# A nanobody against a Rieske 2Fe-2S domain-containing protein

Target, a Rieske 2Fe-2S domain-containing protein from Paraburkholderia: MAAGTKDDDGCSPPSGRDAPSNAPQSAPWVDVMDADDLWIGDMIEAQTVVGPLLLVNIDGSVHAYENRCPHKGGRLSEGEFVNGVIVCPNHRWEFCAHSGRGINPAGAQLNRYAVQIVDGRILIAARTP

Starting nanobody, numbered sequentially along its chain: QVQLVESGGGLVQAGGSLRLSCAASESTSSIIATGWFRQAPGPEREFVATIKWRGDPTYYRNSVKGRFTISRDNAKNTVYLQMNNMKPEDTAVYYCAAKVRLSPRTSEIKIYWGQGTQVTVSS

The two are predicted to dock like this:
Amino acid sequence: MAAGTKDDDGCSPPSGRDAPSNAPQSAPWVDVMDADDLWIGDMIEAQTVVGPLLLVNIDGSVHAYENRCPHKGGRLSEGEFVNGVIVCPNHRWEFCAHSGRGINPAGAQLNRYAVQIVDGRILIAARTP
Amino acid sequence: QVQLVESGGGLVQAGGSLRLSCAASESTSSIIATGWFRQAPGPEREFVATIKWRGDPTYYRNSVKGRFTISRDNAKNTVYLQMNNMKPEDTAVYYCAAKVRLSPRTSEIKIYWGQGTQVTVSS
């Protein structure tokens, strides 16, 4: 019975949508890149006025984080992105790409940015939650 | 600079199969992903399939899942798109594209495109 071994990591796509993805305090939106250039399954770095971002595209859903592993500052974009999991290249810390939450080890958290797509452009809110 | 050359396009009857090839001009460890895109008459080029270099995971447009297969031969610097059970709506110019990391330090990315190969599916 492998389905639903939730204590494994809790890294499932959000569903049932009471998604509180709280919009941050009114912040300017920063234009990052053409949405068509972020392919499904991509994990890439983008340079912005708020610093280097990690962008992932999970089946059409775009998520943005600081491109910096909280462990020792590894550049996450140079790691692995497989099955919704981001793996840091340095010490192989694992994070859920849907939420930025640490999987192995648990308890870590990536700094997350709110994302919207407007007129084919990926925008992020300039302040982190 | 990466140059991409598509081949294998042509005319095929509905239900038939065709295999496209995309050869890169040079071996480069800087390619991080390759993919196939297509453009039917109309303004928009659409995603068909991609393959990433690390671990070779593959991703497909929903309308082609189960019919198309992307694969890679690193020794030949070539990516393939096997298209089975083809339908008239698959008719398009198919483009190969490669994402290339230009600098490991800056993570600067550039997308290179081939010139396209026509695929026509007759009823």

All structures and binding changes described here are computational predictions, not experimental observations.

## Variant 1

The variant with lysine 52 to arginine and serine 107 to proline behaves in the prediction as an improved binder. In CDR2, Arg52 trades a salt bridge with target Asp42 for a hydrogen bond to the target's Met43 backbone. In CDR3, Pro107 loses serine's hydrogen bond to target Glu45 but rests against both Glu45 and Gln47. Either change could be responsible, and both are carried forward.

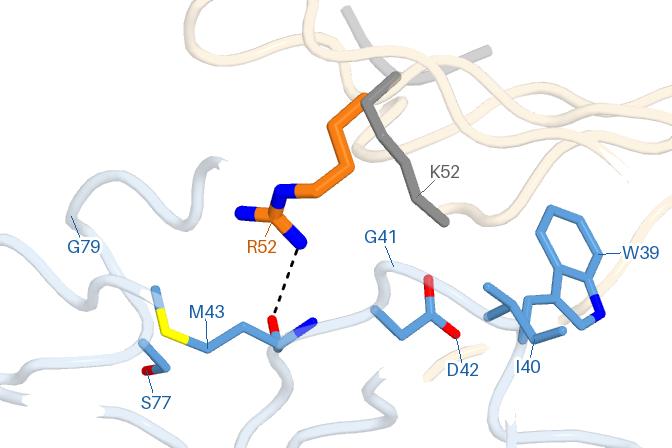
Lysine 52 to arginine near target Asp42 and Met43, with the old side chain gray, the new one orange and target residues blue. Dashes in these pictures mark polar contacts in a single prediction; only those that persist from model to model count as bonds in the text.

## Variant 2

Changing tyrosine 59 to alanine and alanine 97 to phenylalanine badly hurts predicted binding. No reliable complex emerges. Alanine removes a CDR2 ring that lay on target Ile40 and Gly41 and hydrogen-bonded to the Phe81 backbone, while phenylalanine in CDR3 may crowd target Trp39. Neither is kept.

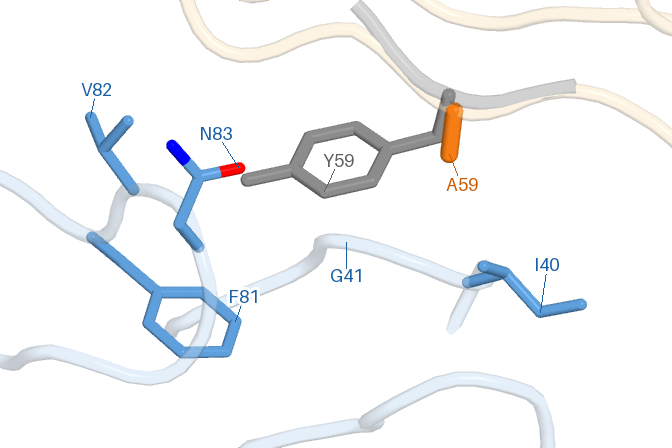
Tyrosine 59 to alanine, overlaid on the earlier pose, near target Ile40, Gly41 and Phe81.

## Variant 3

The binder bearing arginine 54 to histidine and proline 107 to glutamine is predicted to perform like the best design so far. In CDR2, His54 gives up arginine's contacts with target Glu78, Gly79 and Glu80, and Gln107 retains only target Glu45. The contacts do not explain why these losses cost so little. The pair is not adopted.

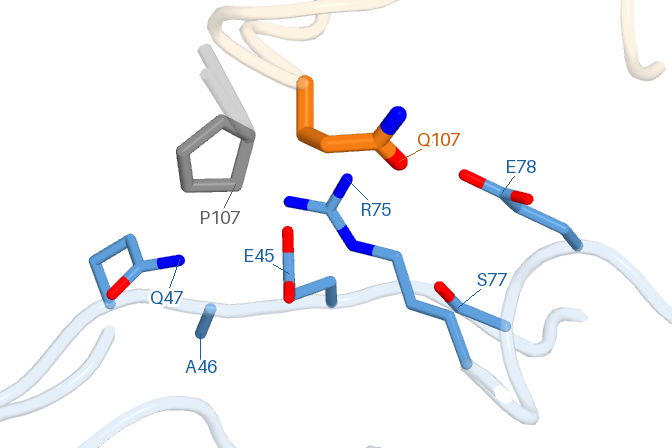
Proline 107 to glutamine beside target Glu45, Ala46 and Gln47.

## Variant 4

With alanine 33 to threonine, tyrosine 59 to arginine and isoleucine 111 to arginine, predicted engagement of the target wanes sharply. The binder finds no dependable placement. Ala33 in CDR1 and Ile111 in CDR3 both touched target Trp39, and Tyr59 covered target Ile40. Polar groups may suit this hydrophobic patch poorly, though no single change can be blamed. All are discarded.

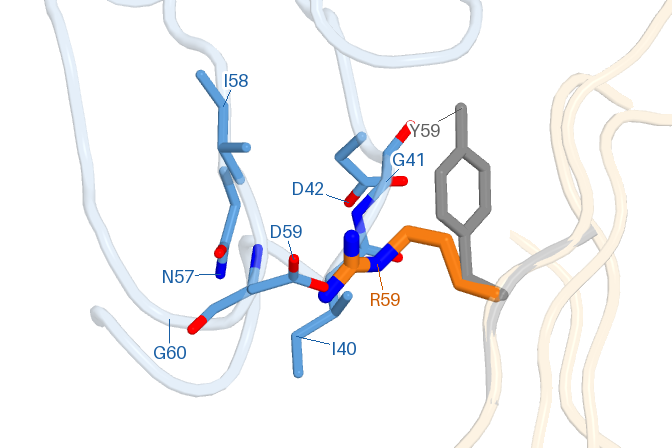
Tyrosine 59 to arginine, overlaid on the earlier pose, near target Ile40, Gly41 and Asp42.

## Variant 5

Together, proline 57 to alanine, proline 104 to glycine and isoleucine 109 to tyrosine appear to improve predicted binding. Ala57 in CDR2 still touches target Val82, and CDR3 position 104 makes no lasting contact before or after. Tyr109, also in CDR3, preserves the packing on target Ile44 and adds a hydrogen bond to the Glu45 backbone. That bond may help, but so may altered loop flexibility. All three are retained.

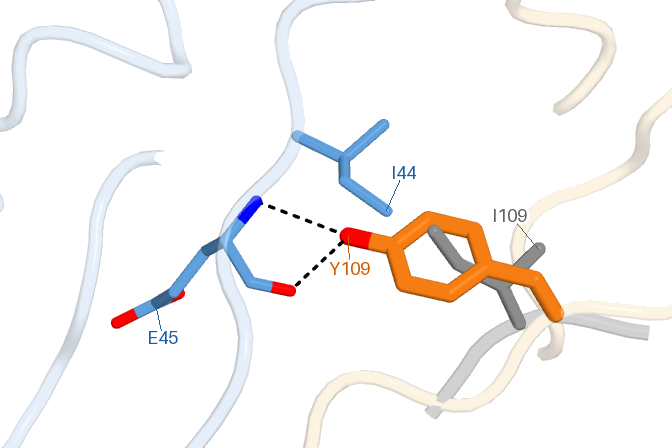
Isoleucine 109 to tyrosine beside target Ile44 and Glu45.

## Variant 6

After isoleucine replaces arginine 54, the binder is expected to bind more tightly. A hydrogen bond to the target's Glu78 backbone disappears, but Ile54 lies against both Glu78 and Glu80. Glutamates have nonpolar stems, which a branched hydrocarbon can plausibly cover. The binder's Arg52 also gains packing on target Met43 and a hydrogen bond to the Ser77 backbone. The change is kept.

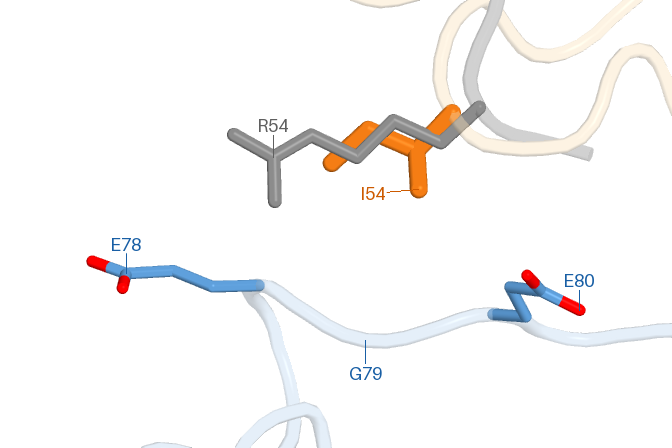
Arginine 54 to isoleucine beside target Glu78, Gly79 and Glu80.

## Variant 7

The variant with alanine 33 to asparagine and tyrosine 59 to leucine behaves in the model as a severely compromised binder. Asn33 adds a hydrogen bond to target Asp42, but Leu59 touches only target Ile40, losing Gly41 and Phe81. The binder's Thr50 also loses its hold on target Trp39 and Ile40. The new bond apparently cannot offset these losses, and both changes are dropped.

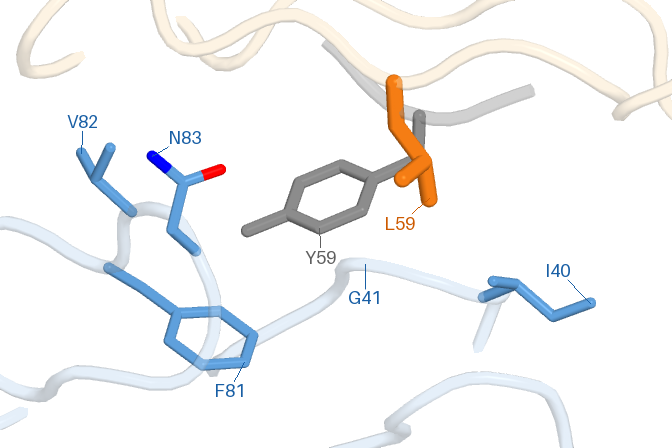
Tyrosine 59 to leucine near target Ile40, Gly41 and Phe81.

## Variant 8

The tyrosine 59 to phenylalanine change helps predicted binding. Removing the hydroxyl sacrifices the hydrogen bond to the target's Phe81 backbone, and the ring shifts its packing from Ile40 and Gly41 to Gly41 and Phe81. Glycine leaves room for a flat ring, and close nonpolar contact here seems worth more than the bond. Phe59 joins the best design so far.

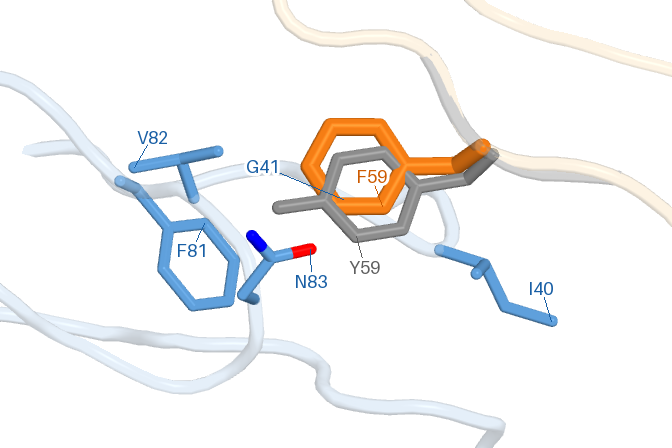
Tyrosine 59 to phenylalanine near target Ile40, Gly41 and Phe81.

## Variant 9

The binder bearing phenylalanine 59 to leucine is predicted to underperform the best design so far by a wide margin. Leucine again reaches only target Ile40. The binder shifts, and its Thr50 and Arg52 lose hydrogen bonds to the target's Ile40 and Met43 backbones, respectively. The ring evidently helps hold neighboring residues in place, and it stays.

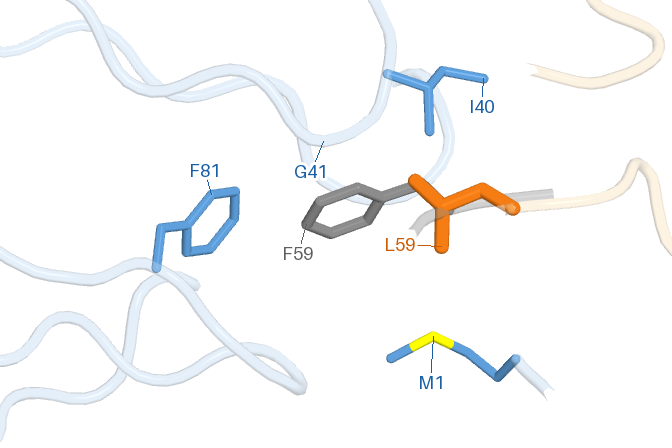
Phenylalanine 59 to leucine near target Ile40, Gly41 and Phe81.

## Variant 10

Modelled engagement of the target by the phenylalanine 59 to isoleucine variant falls steeply. No trustworthy pose is found. Isoleucine is hydrophobic but lacks a flat face, which suggests that spanning target Gly41 and Phe81 depends on shape. The change is rejected.

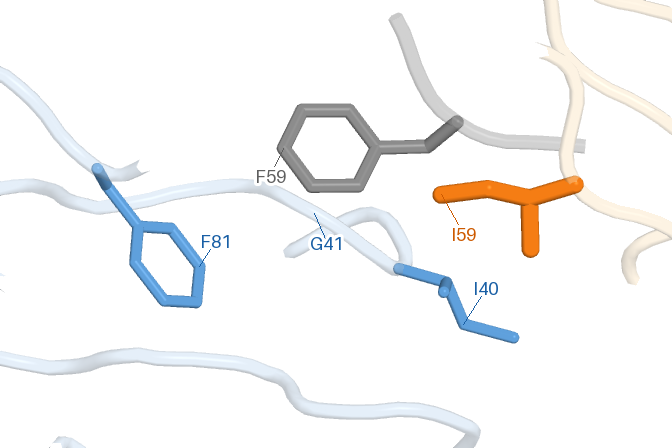
Phenylalanine 59 to isoleucine near target Ile40, Gly41 and Phe81.

## Variant 11

Arginine 52 to tryptophan appears to impair predicted binding greatly. Arginine hydrogen-bonded to the target's Met43 and Gly79 backbones and lay against Met43 and Phe81. Tryptophan instead settles on target Trp39, Gly41 and Asp42 and bonds to the Ile40 backbone. The binder moves, and its Ile54, Phe59 and Pro107 each lose a contact, so the bulky ring probably fits only at their expense. Arg52 remains.

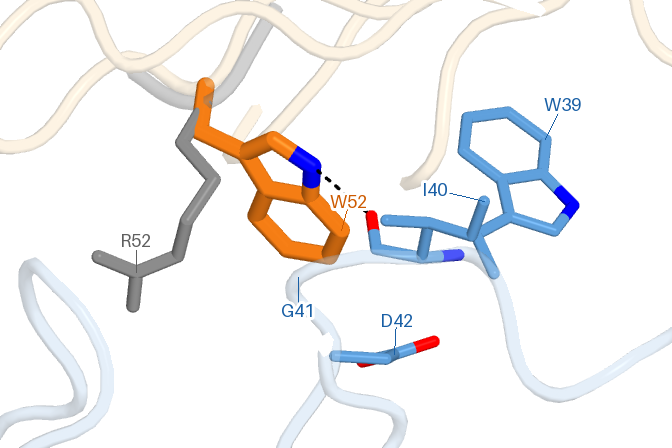
Arginine 52 to tryptophan, with the old binder overlaid on the new pose, beside target Trp39, Ile40, Gly41 and Asp42.

## Variant 12

After arginine 52 is changed to glutamine, the model suggests looser binding. Gln52 hydrogen-bonds to target Asp42 and the Gly41 backbone but no longer reaches Met43, Gly79 or Phe81. It is probably too short to bridge those two stretches of the target as arginine does. It is not kept.

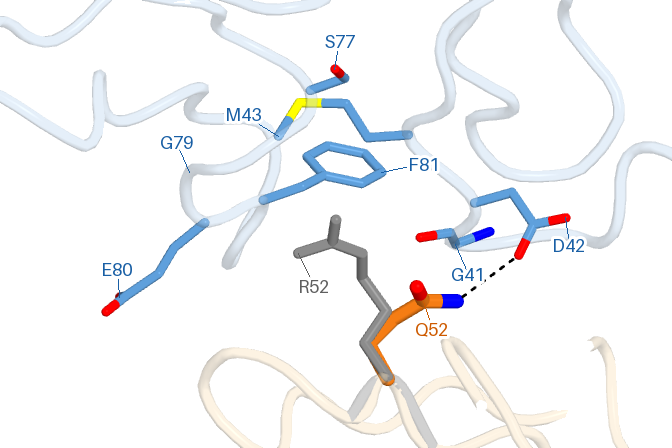
Arginine 52 to glutamine among target Gly41, Asp42, Met43, Gly79 and Phe81.

## Variant 13

The variant combining arginine 52 to glutamine, isoleucine 54 to lysine and phenylalanine 59 to tyrosine behaves computationally as a weaker binder. Gln52 again stops at target Gly41 and Asp42. Lys54 exchanges packing for a hydrogen bond to the target's Glu78 backbone, and Tyr59 leaves target Phe81 for Ile40. The added changes do not rescue the glutamine, and none is adopted.

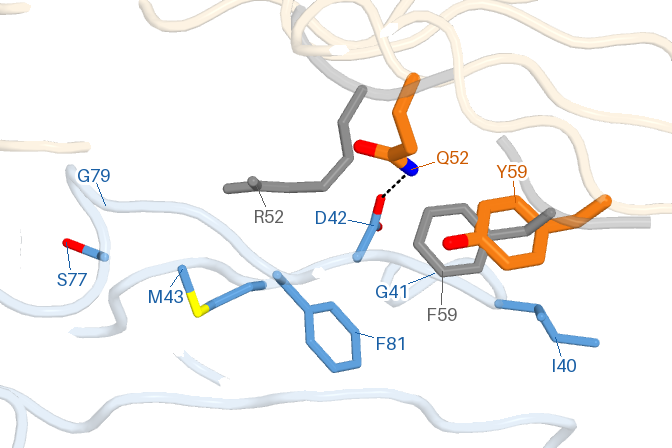
Arginine 52 to glutamine and phenylalanine 59 to tyrosine near target Ile40, Gly41, Asp42 and Phe81.

## Variant 14

Changing phenylalanine 59 to glutamine and proline 107 to arginine hurts predicted binding severely. No convincing complex forms. Given the earlier variants, losing the ring over target Gly41 and Phe81 is a likely cause, although replacing the proline beside target Glu45, Ala46 and Gln47 may contribute. Both are set aside.

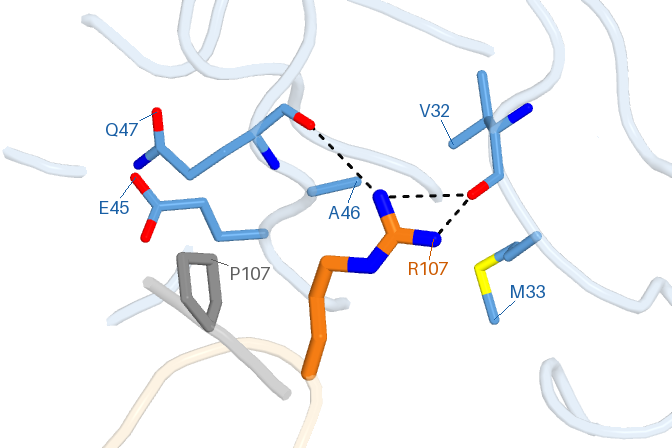
Proline 107 to arginine near target Glu45, Ala46 and Gln47.

## Variant 15

The binder bearing isoleucine 54 to lysine underperforms the best design so far in the prediction. Lysine touches target Glu78 but loses Glu80, and forms no salt bridge with either. Opposite charge alone seems a poor substitute for close packing, so Ile54 stays.

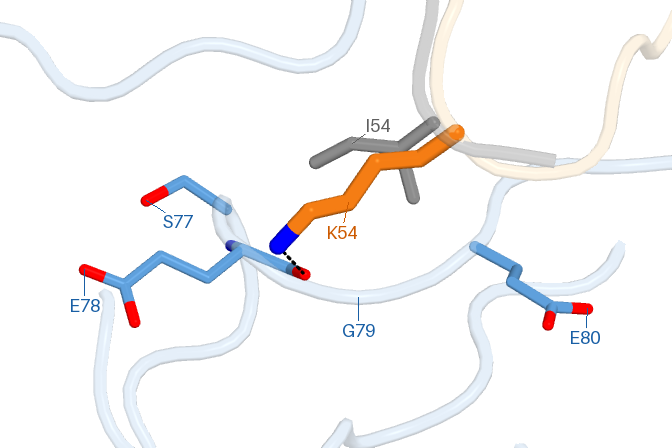
Isoleucine 54 to lysine beside target Glu78, Gly79 and Glu80.

## Variant 16

Predicted engagement of the target by the isoleucine 111 to methionine variant persists essentially unchanged. Methionine covers the same target residues, Asp37 and Trp39, although the binder's Thr50 slips off Trp39. A similarly sized nonpolar side chain seems sufficient here. With no gain, Ile111 is retained.

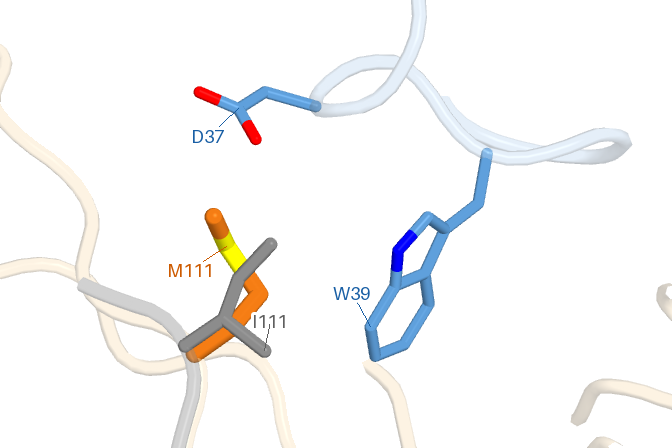
Isoleucine 111 to methionine beside target Asp37 and Trp39.

## Variant 17

Proline 107 to isoleucine appears to have little effect on predicted binding. Isoleucine rests on target Glu45 and Gln47 and misses Ala46. Neither that contact nor proline's rigidity seems essential along this target strand. The design keeps Pro107.

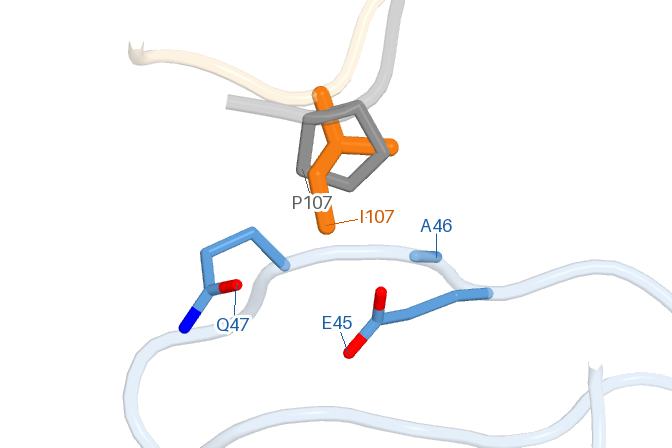
Proline 107 to isoleucine beside target Glu45, Ala46 and Gln47.

## Variant 18

After the changes isoleucine 32 to tryptophan, threonine 50 to valine and isoleucine 111 to arginine, the binder is expected to bind far more loosely. Trp32 in CDR1 packs on target Ile44, which isoleucine only grazed, and Arg111 forms salt bridges with target Asp34 and Asp37. However, Val50 in CDR2 lacks the hydroxyl that bonded to the target's Ile40 backbone, and the binder's Arg52 loses its bonds to target Met43 and Gly79. These losses may outweigh the gains, but the individual effects are unresolved. None is kept.

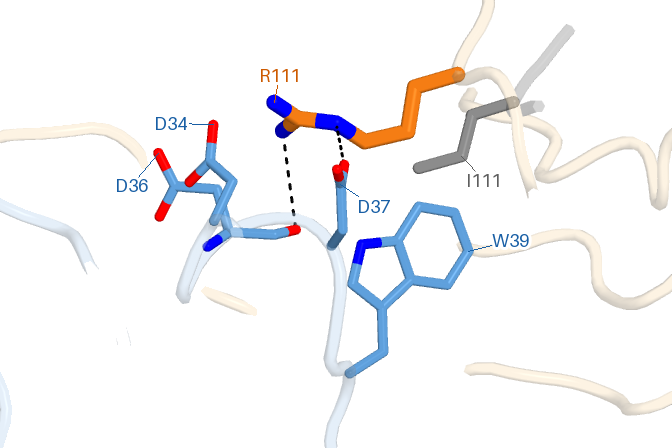
Isoleucine 111 to arginine near target Asp34, Asp36, Asp37 and Trp39.

## What the target asks of a binder

The best design overall is variant 8, which is predicted to bind far better than the starting nanobody. It carries Arg52, Ile54, Ala57, Phe59, Gly104, Pro107 and Tyr109.

Final sequence: QVQLVESGGGLVQAGGSLRLSCAASESTSSIIATGWFRQAPGPEREFVATIRWIGDATFYRNSVKGRFTISRDNAKNTVYLQMNNMKPEDTAVYYCAAKVRLSGRTPEYKIYWGQGTQVTVSS

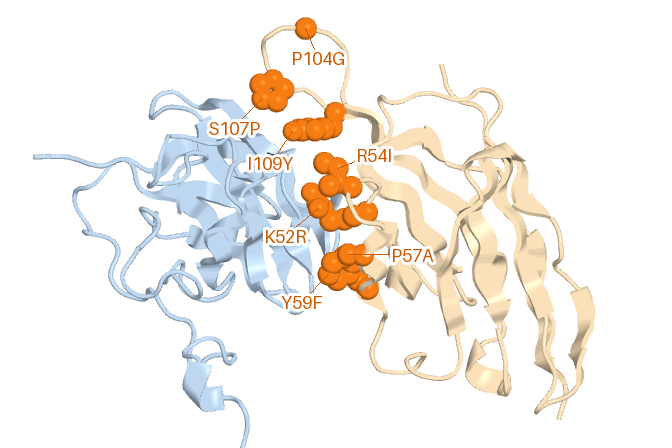
The final complex, with the target pale blue, the binder pale orange and side chains that differ from the start as orange spheres.

The predictions favor a largely nonpolar enclosure for the target's Trp39 and Ile40 loop. Binder Ala33, Phe37, Thr50, Ala97, Lys99 and Ile111 surround Trp39, while Phe47 meets Ile40. Thr50 adds a backbone hydrogen bond, and Lys99 a salt bridge to target Asp42. In CDR3, Tyr109 and Pro107 follow the target strand from Ile44 to Gln47. Position 107 tolerates isoleucine, and position 111 methionine.

The clearest preferences lie in CDR2. Position 59 favors an aromatic ring, best of all phenylalanine, over target Gly41 and Phe81. Position 52 favors arginine's long reach to the target's Met43 and Gly79 backbones, and position 54 favors isoleucine against target Glu78 and Glu80.

The predictions argue against nonaromatic residues at 59, tryptophan or glutamine at 52, and lysine at 54. They also caution against adding charge merely because the target is acidic, or gaining new contacts at the cost of the binder's hydrogen bonds to the target backbone.